Scientist: The target is the FCP1 homology domain-containing protein from Actinomycetes, possibly one domain of it, and the binder is an 81-residue minibinder.
Target: MKVLFLDIDGVVNSRRSSVRSGRIVGIDPQLADRVGRIIAETGCKVVLSSTWRLWEENVAEVRAAVTPELYGMTPSIPFGRRGDEVQRWLADHPEVTRYAIVDDNDDFAPDQPLFRTSWEVGITDEVADAVIAYLNGTGGIAPVGRRRRWLQRLFGGLRSGSL
Starting binder: MKDKEDLLASARHYKGRLPDAREALEALERAVEGAGSLEELYDRVDSFYREAKARGVYPRDAVDVVNAYVMYLDVLLLEAQ

Backbone model:
């Protein structure tokens, strides 16, 4: 199963967004559509990795604007990194075979597949394309952990993956 | 000012629902005391956020709530130009 760990602020909203959710910036439909494209093109499940997960009304807004089918939410680790919360969630979900993180902050371990956005614009089509390519890049390949040398020679010049 | 009163009302709401954030939000309330303009309010909330994040003395979810206020005020300032 493929998973997308999704932040909200600086991902599906931005400095340019005009929508409101009480006293915070709301979910921007244009940016949310880009997450919708990731889901449609990869079949990934979405796990919410955001302060928005802390309140039922905010989670309901995520379901209405981004995806009705949230697969889960990361646990809270008060003095840990967001990356620690992701790893804690993954430890309980052995069904996950591949995952990506979309977040505007780098609060993750170096080996975690972070696709970084910015507060200025949120998720771009370029970031969405990179996440799609990454999540789809290894479907069903033998699990030896390393590419065979002959495949590397035959397909030399494969675009380097992010991370 | 109205934007400050709205922020303080929001902070009181979140303190009641997220007890681990209480100390951070009370400190934020003190930091914005006396702010007289939207620009001054933004500067104080942003400065508080940066210091809280650097010092690491509050739970991360509390610091991230403050950042949501920084982001909201940033959008309001941009709209007021």
């Amino acid at each position: 199963m493929k998973v997308l760990f999704l932040d909200i602020d600086g991902v599906v909203n931005s400095r340019r967004s005009s929508v409101r959710s009480g006293r915070i910036v709301g979910i921007d439909p244009q940016l949310a559509d880009r997450v919708g494209r990731i889901i449609a093109e990869t079949g990934c499940k979405v796990v919410l990795s955001s302060t928005w997960r802390l309140w039922e009304e905010n989670v309901a807004e995520v379901r209405a604007a981004v995806t009705p089918e949230l697969y889960g939410m990361t646990p809270s680790i008060p003095f840990g990194r967001r990356g620690d919360e992701v790893q804690r969630w993954l430890a309980d979900h052995p069904e996950v075979t591949r995952y990506a993180i979309v977040d505007d902050n780098d609060d993750f371990a170096p080996d975690q597949p972070l696709f970084r956005t910015s507060w200025e614009v949120g998720i771009t089509d370029e970031v969405a394309d990179a996440v799609i390519a990454y999540l789809n890049g290894t479907g069903g390949i033998a699990p030896v952990g390393r590419r065979r040398r002959w495949l590397q020679r035959l397909f030399g010049g494969l675009r380097s993956g992010s991370l | 000012m109205k934007d400050k009163e709205d922020l303080l009302a929001s902070a009181r709401h979140y303190k009641g629902r997220l007890p681990d954030a209480r100390e951070a939000l009370e400190a934020l309330e003190r930091a914005v005391e006396g702010a007289g303009s939207l620009e001054e309010l933004y500067d104080r909330v942003d400065s508080f956020y940066r210091e809280a994040k650097a010092r690491g003395v509050y739970p991360r979810d509390a610091v991230d709530v403050v950042n949501a206020y920084v982001m909201y005020l940033d959008v309001l300032l941009l709209e007021a130009q």
Where does the binder sit?

Colleague: Its helices 1 and 4 do most of the touching. The target's side is rich in arginine (Arg15, Arg23, Arg53, Arg82), with greasy or aromatic patches at Val25, Leu54, Trp55, Pro78, Phe79 and Trp119, and a few acids: Glu57, Glu85 and Asp107. Nothing here is measured: the structures are computed, and every effect on binding is a model's prediction.

Scientist: Start with L78Y. Binder Leu78, on helix 4, lies against the target's Arg15. Should L78Y be considered a gain-of-binding variant?

Colleague: No, predicted binding is neutral. Tyr78 still rests on the target's Arg15 and also reaches Arg16. Both side chains can cover an arginine, which may be why little changes.

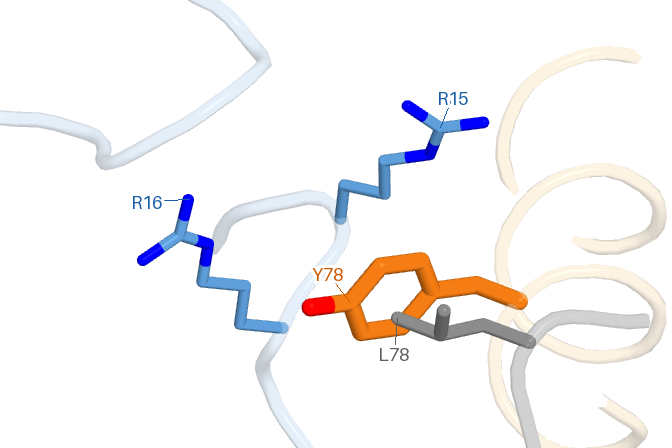
Close-up of L78Y, with the old side chain in gray, the new one in orange and the target's Arg15 and Arg16 in blue. These views use one predicted model apiece and draw its polar contacts as dashes; some don't hold up in repeat predictions, and the text doesn't count them.

Scientist: The next variant combines D61R, V75K and L78E, all on helix 4. Asp61 forms salt bridges with the target's Arg53 and Arg82, Val75 touches its Arg15, Val25 and Trp119, and Leu78 its Arg15. How would this change the interaction with the target?

Colleague: It is predicted to weaken it greatly. Arg61 keeps contact with the target's Leu54 and Ser76 but loses both salt bridges. Lys75 hydrogen-bonds to the backbone of Arg15 and Ser17 yet leaves Trp119, while Glu78 stays on Arg15. Probably the new positive charges sit badly among the target's arginines, though the three mutations can't be separated.

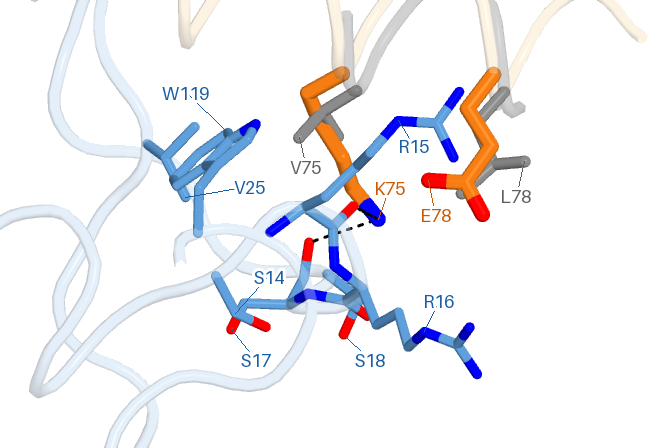
Close-up of V75K and L78E, with the target's Ser14, Arg15, Arg16, Ser17, Ser18, Val25 and Trp119.

Scientist: Back to the parent sequence, then. Pro59, in the loop before helix 4, touches the target's Pro78 and Phe79. What is the expected affinity change for the P59E variant?

Colleague: None to speak of, by prediction. Glu59 keeps Pro78 and gives up Phe79, while binder Val65 picks up the target's Thr51. The proline's greasy contact is perhaps only a small contributor.

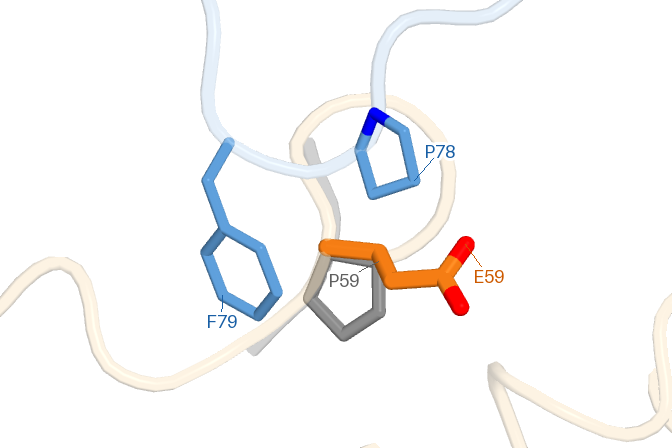
Close-up of P59E beside the target's Pro78 and Phe79.

Scientist: Met71, on helix 4, sits against the target's Asp9 and Trp119. I'm worried M71W might wreck binding. Should I be?

Colleague: No, the model expects it to leave binding alone. Trp71 touches the same two residues. Both side chains are large and hydrophobic, so they may be interchangeable here.

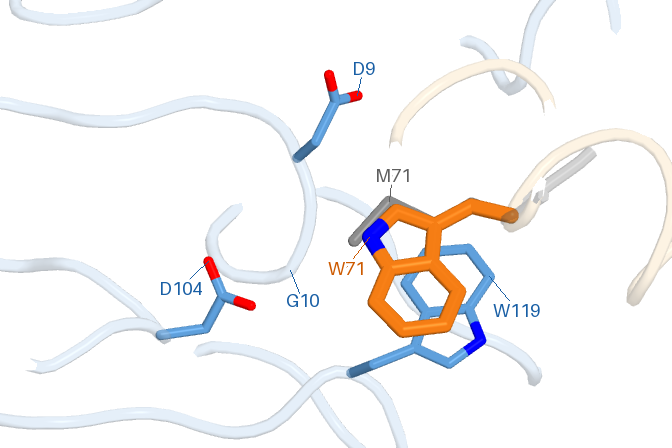
Close-up of M71W, with the target's Asp9, Gly10, Asp104 and Trp119.

Scientist: Now D74N, V75G and E79D together, still on helix 4. Asp74 pairs with the target's Arg15 and hydrogen-bonds to Trp119, Val75 touches Arg15, Val25 and Trp119, and Glu79 forms a salt bridge with Arg20. Is this a gain-of-binding variant?

Colleague: No, it is predicted to lose binding, and by a wide margin. The model can't place this variant reliably on the target, so its new contacts can't be read. Losing a charge at 74 and a hydrophobic side chain at 75 may both hurt, but nothing here isolates either.

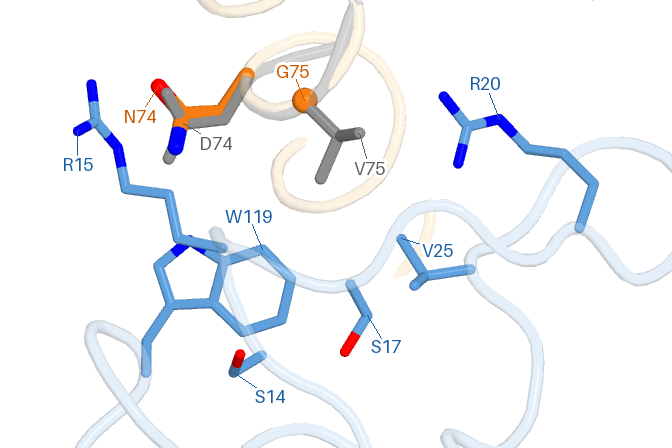
Close-up of V75G and D74N, the variant laid onto the earlier design's pose, with the target's Ser14, Arg15, Ser17, Arg20, Val25 and Trp119.

Scientist: So the parent sequence is still the starting design. On helix 1, Asp6 makes a salt bridge with the target's Arg23. How would D6R change the interaction?

Colleague: It likely wouldn't; the prediction is about level. Arg6 has no steady contact with the target. That salt bridge, near the start of the helix, probably adds little.

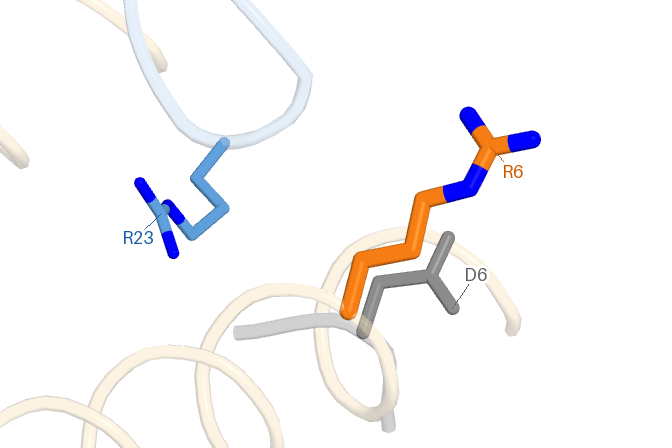
Close-up of D6R near the target's Arg23.

Scientist: Next, Y14D, Y58L and D64E. Tyr14 on helix 1 lies on the target's Trp55, Tyr58 in the loop grazes Phe79, and Asp64 on helix 4 touches Thr51 and pairs with Arg82. What is the expected affinity change?

Colleague: Again, none to speak of in the predictions. Asp14 still touches Trp55, Leu58 grazes Pro78 and Phe79, and Glu64 keeps both of its partners. Glutamate carries the same charge as aspartate, which fits the unchanged pairing at 64.

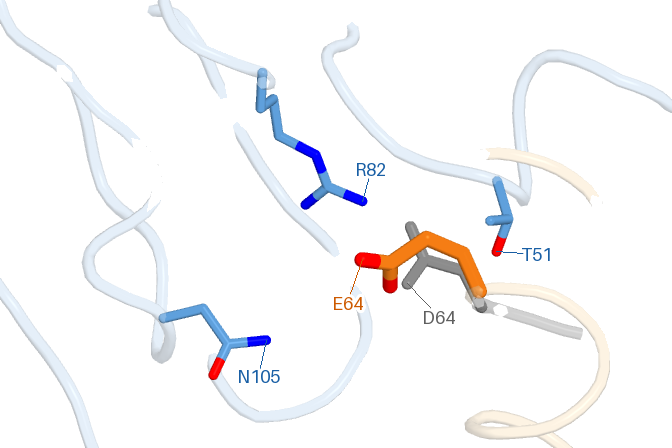
Close-up of D64E, with the target's Thr51, Arg82 and Asn105.

Scientist: And D61H, Y69K and L78E, all on helix 4? Asp61 has its salt bridges to the target's Arg53 and Arg82, Tyr69 grazes Arg23, and Leu78 covers Arg15. I'm worried this variant might wreck binding. Should I be?

Colleague: No, it is predicted to enhance it, so all three mutations go into the parent sequence. His61 only brushes the target's Leu54, Lys69 gains a hydrogen bond to the backbone of Arg23, and Glu78 stays on Arg15. The new bond from Lys69 may help, but the credit can't be divided.

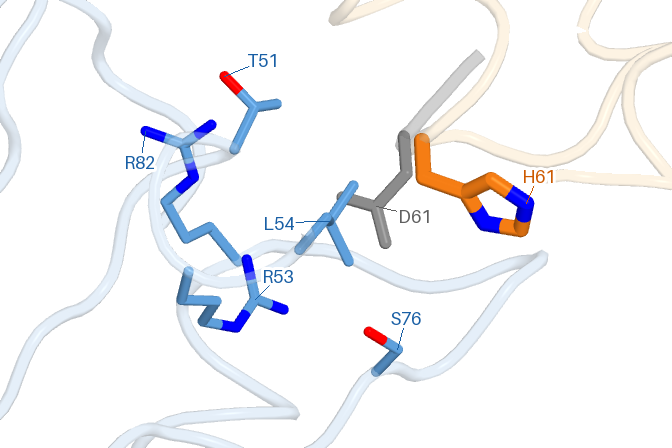
Close-up of D61H, with the target's Thr51, Arg53, Leu54, Ser76 and Arg82.

Scientist: On that new parent, take D6E, L7M and S47A. Asp6 pairs with the target's Arg23, while Leu7 on helix 1 and Ser47 on helix 3 make no steady contact. Does this variant gain binding?

Colleague: No, it is predicted to lose binding. Glu6 touches Arg23 without the salt bridge, and Met7 and Ala47 still contact nothing steadily. D6R also gave up that salt bridge, at no predicted cost, so the contacts don't really explain this drop.

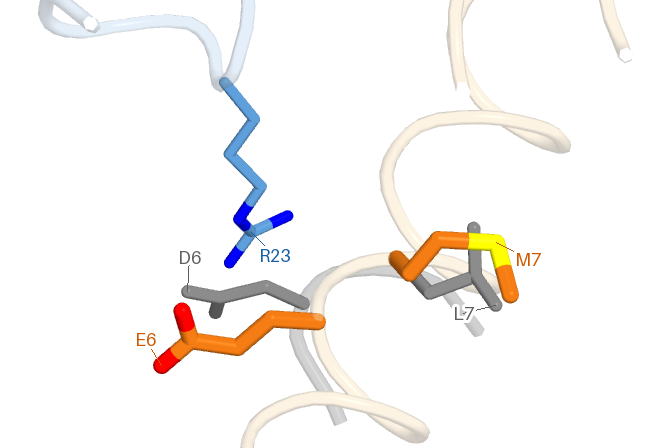
Close-up of D6E and L7M near the target's Arg23.

Scientist: Then H13F, Y14L and V75K. His13 grazes the target's Trp55 and Glu57, Tyr14 lies on Trp55, and Val75 touches Arg15, Val25 and Trp119. How would they change the interaction?

Colleague: They are predicted to weaken it severely. Phe13 has no steady contact, and Leu14 stays on Trp55. Lys75 keeps all three of valine's partners and hydrogen-bonds to the backbone of Arg15 and Ser17. A positive charge beside Arg15 is a likely problem, but three mutations arrived together.

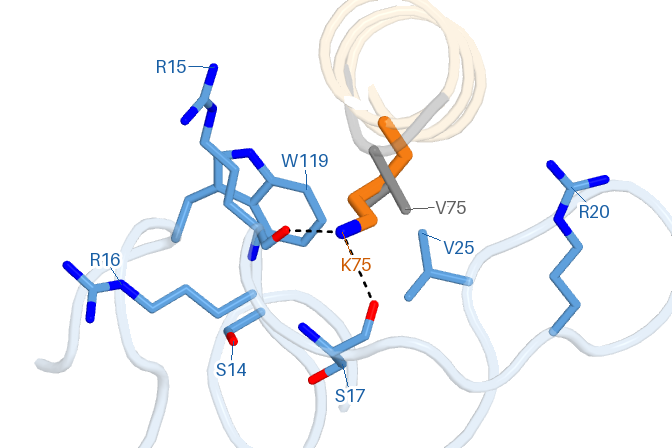
Close-up of V75K, with the target's Ser14, Arg15, Arg16, Ser17, Arg20, Val25 and Trp119.

Scientist: Position 78 again: Glu78 now rests on the target's Arg15. What is the expected affinity change for the E78V variant?

Colleague: None to speak of, the model suggests. Val78 still touches Arg15, so a negative charge seems unnecessary at this spot.

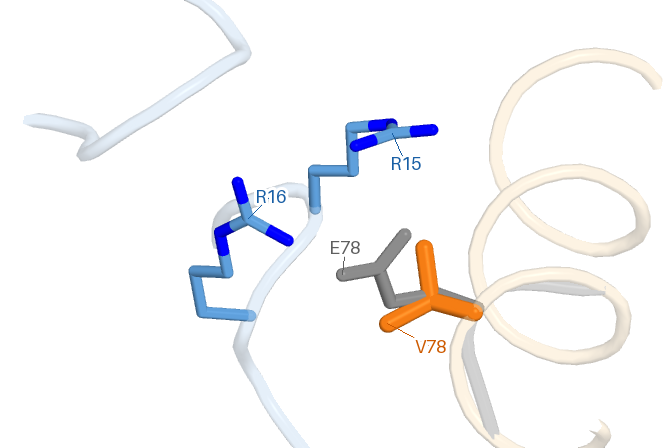
Close-up of E78V, with the target's Arg15 and Arg16.

Scientist: Lys15, on helix 1, has no steady contact with the target. I'm worried K15M might wreck binding anyway. Should I be?

Colleague: No, it is predicted to enhance it, and K15M joins the parent sequence. Met15 touches nothing on the target either. Its neighbors do shift: His13 hydrogen-bonds to the target's Glu57, and Tyr14 reaches Ile24 and makes a backbone hydrogen bond to Trp55. The mutation is alone, so the gain is its own, but the contacts don't show how it works.

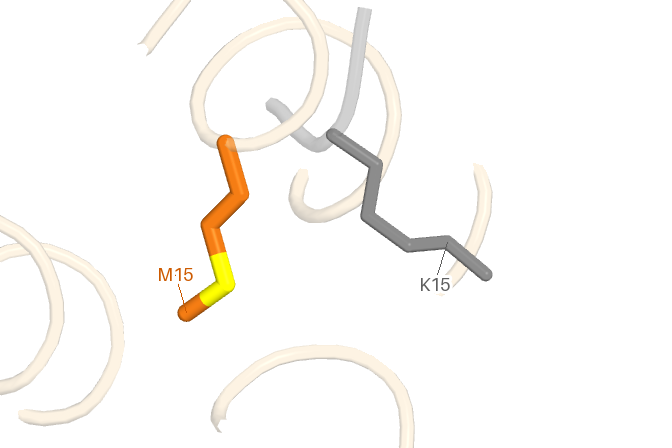
Close-up of K15M, with no target residue close enough to be drawn.

Scientist: From there, V57I, H61Q and Y72K. Val57 in the loop grazes the target's Phe79, His61 now touches Leu54 and Pro78 and hydrogen-bonds to Ser76, and Tyr72 on helix 4 lies on Arg23. Is this a gain-of-binding variant?

Colleague: No, it is predicted to lose binding. Ile57 grazes Phe79 as before, Gln61 keeps Leu54 but trades Ser76 for a hydrogen bond to Glu85, and Lys72 moves to Ile24. Replacing an aromatic ring with a positive charge near Arg23 may contribute, though no single mutation can be blamed.

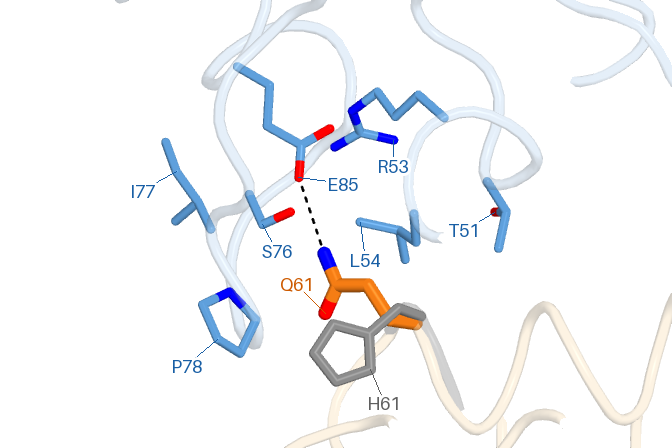
Close-up of H61Q, with the target's Thr51, Arg53, Leu54, Ser76, Ile77, Pro78 and Glu85.

Scientist: What about S10K, A68P and E79Q? Ser10 on helix 1 touches the target's Arg23. On helix 4, Ala68 grazes Asp9 and Glu79 grazes Ser18. How would they change the interaction?

Colleague: They are predicted to weaken it greatly. Lys10 only brushes Trp55, Pro68 meets Ile24 and Trp55, and Gln79 hydrogen-bonds to Arg20. Elsewhere, His13 loses Glu57. Proline fits poorly inside a helix, so A68P is a suspect, but an untested one.

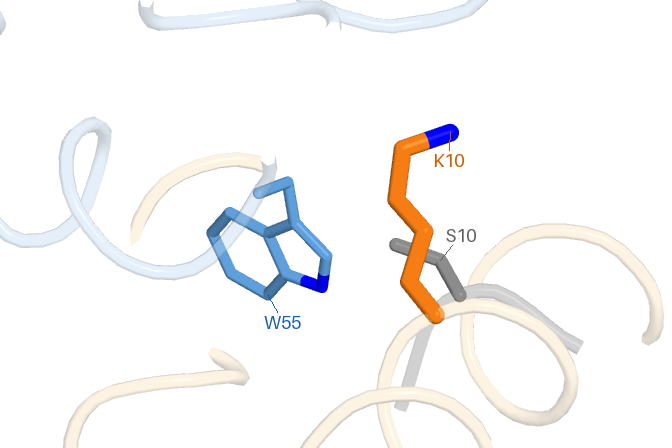
Close-up of S10K near the target's Trp55, with the old binder laid onto the new pose.

Scientist: In the current parent, Glu78 forms a salt bridge with the target's Arg15. What is the expected affinity change for E78A?

Colleague: None to speak of, as predicted. Ala78 makes no steady contact, so even that salt bridge looks dispensable.

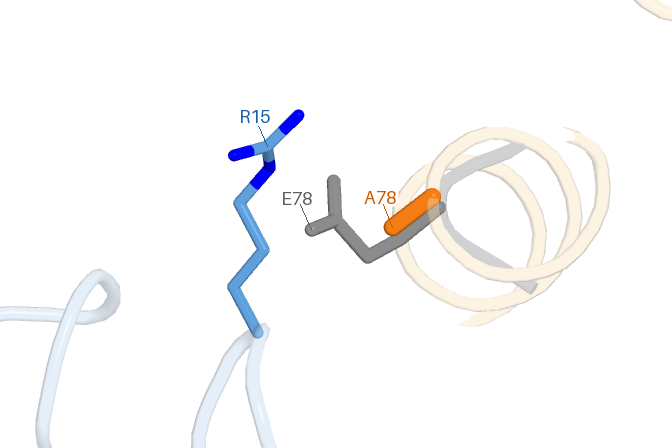
Close-up of E78A near the target's Arg15.

Scientist: Last, R17Y, G56V and R60E. Arg17 on helix 1 covers the target's Trp55 and pairs with Glu57, Gly56 in the loop grazes Phe79, and Arg60 on helix 4 pairs with Glu85 and Asp107. I'm worried this might wreck binding. Should I be?

Colleague: Yes, binding is predicted to worsen. Tyr17 keeps Trp55 but not the salt bridge, and Val56 still grazes Phe79. Glu60 retains only its backbone hydrogen bond with Pro78. A negative charge facing Glu85 and Asp107 is probably unfavorable, though the other two mutations may matter too.

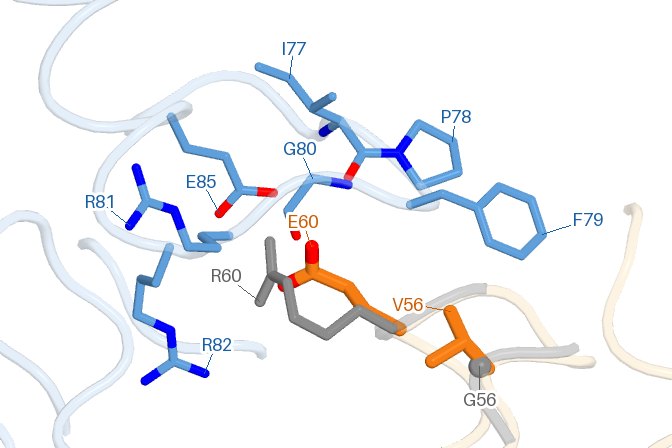
Close-up of R60E and G56V, with the target's Ile77, Pro78, Phe79, Gly80, Arg81, Arg82 and Glu85.

Scientist: Which design ends up best?

Colleague: The starting design plus D61H, Y69K, L78E and K15M, predicted to bind far better than the start.
Final binder: MKDKEDLLASARHYMGRLPDAREALEALERAVEGAGSLEELYDRVDSFYREAKARGVYPRHAVDVVNAKVMYLDVLLEEAQ

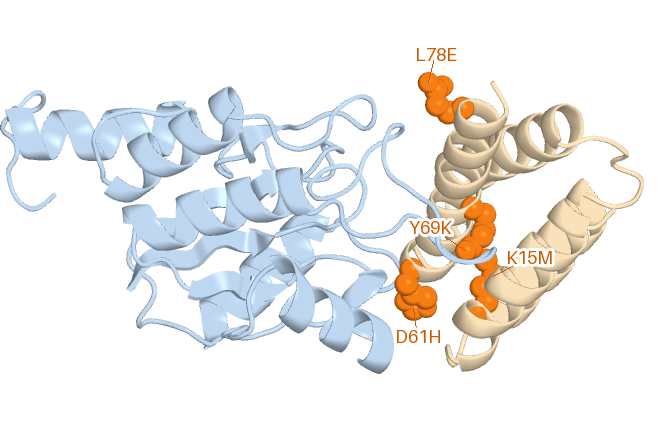
The whole final complex, target in pale blue and binder in pale orange, with the side chains that differ from the start as orange spheres.

Scientist: So what does this target want from a binder?

Colleague: The predictions favor a helix 4 that matches each neighbor. At 75, keep a compact hydrophobic residue against the target's Val25 and Trp119: every variant with lysine or glycine there falls sharply, though always with other mutations. At 71, a large hydrophobic side chain suits Asp9 and Trp119, and methionine and tryptophan do equally well. Acids at 64 and 74 suit Arg82 and Arg15; aspartate and glutamate both seem to serve at 64, while 74 was changed only in company. At 60, and perhaps 17, a positive charge suits the target's acids.

Scientist: And the rest?

Colleague: Position 78 is forgiving, and single changes at 59 and 6 cost little. Histidine at 61 and lysine at 69 come with a predicted gain, but their shares are unknown. Methionine at 15 helps on its own, for reasons the contacts don't reveal. Be wary of extra positive charge beside the target's arginines, unless it finds a partner as Lys69 seems to, of negative charge facing Glu85 and Asp107, and of proline within helix 4.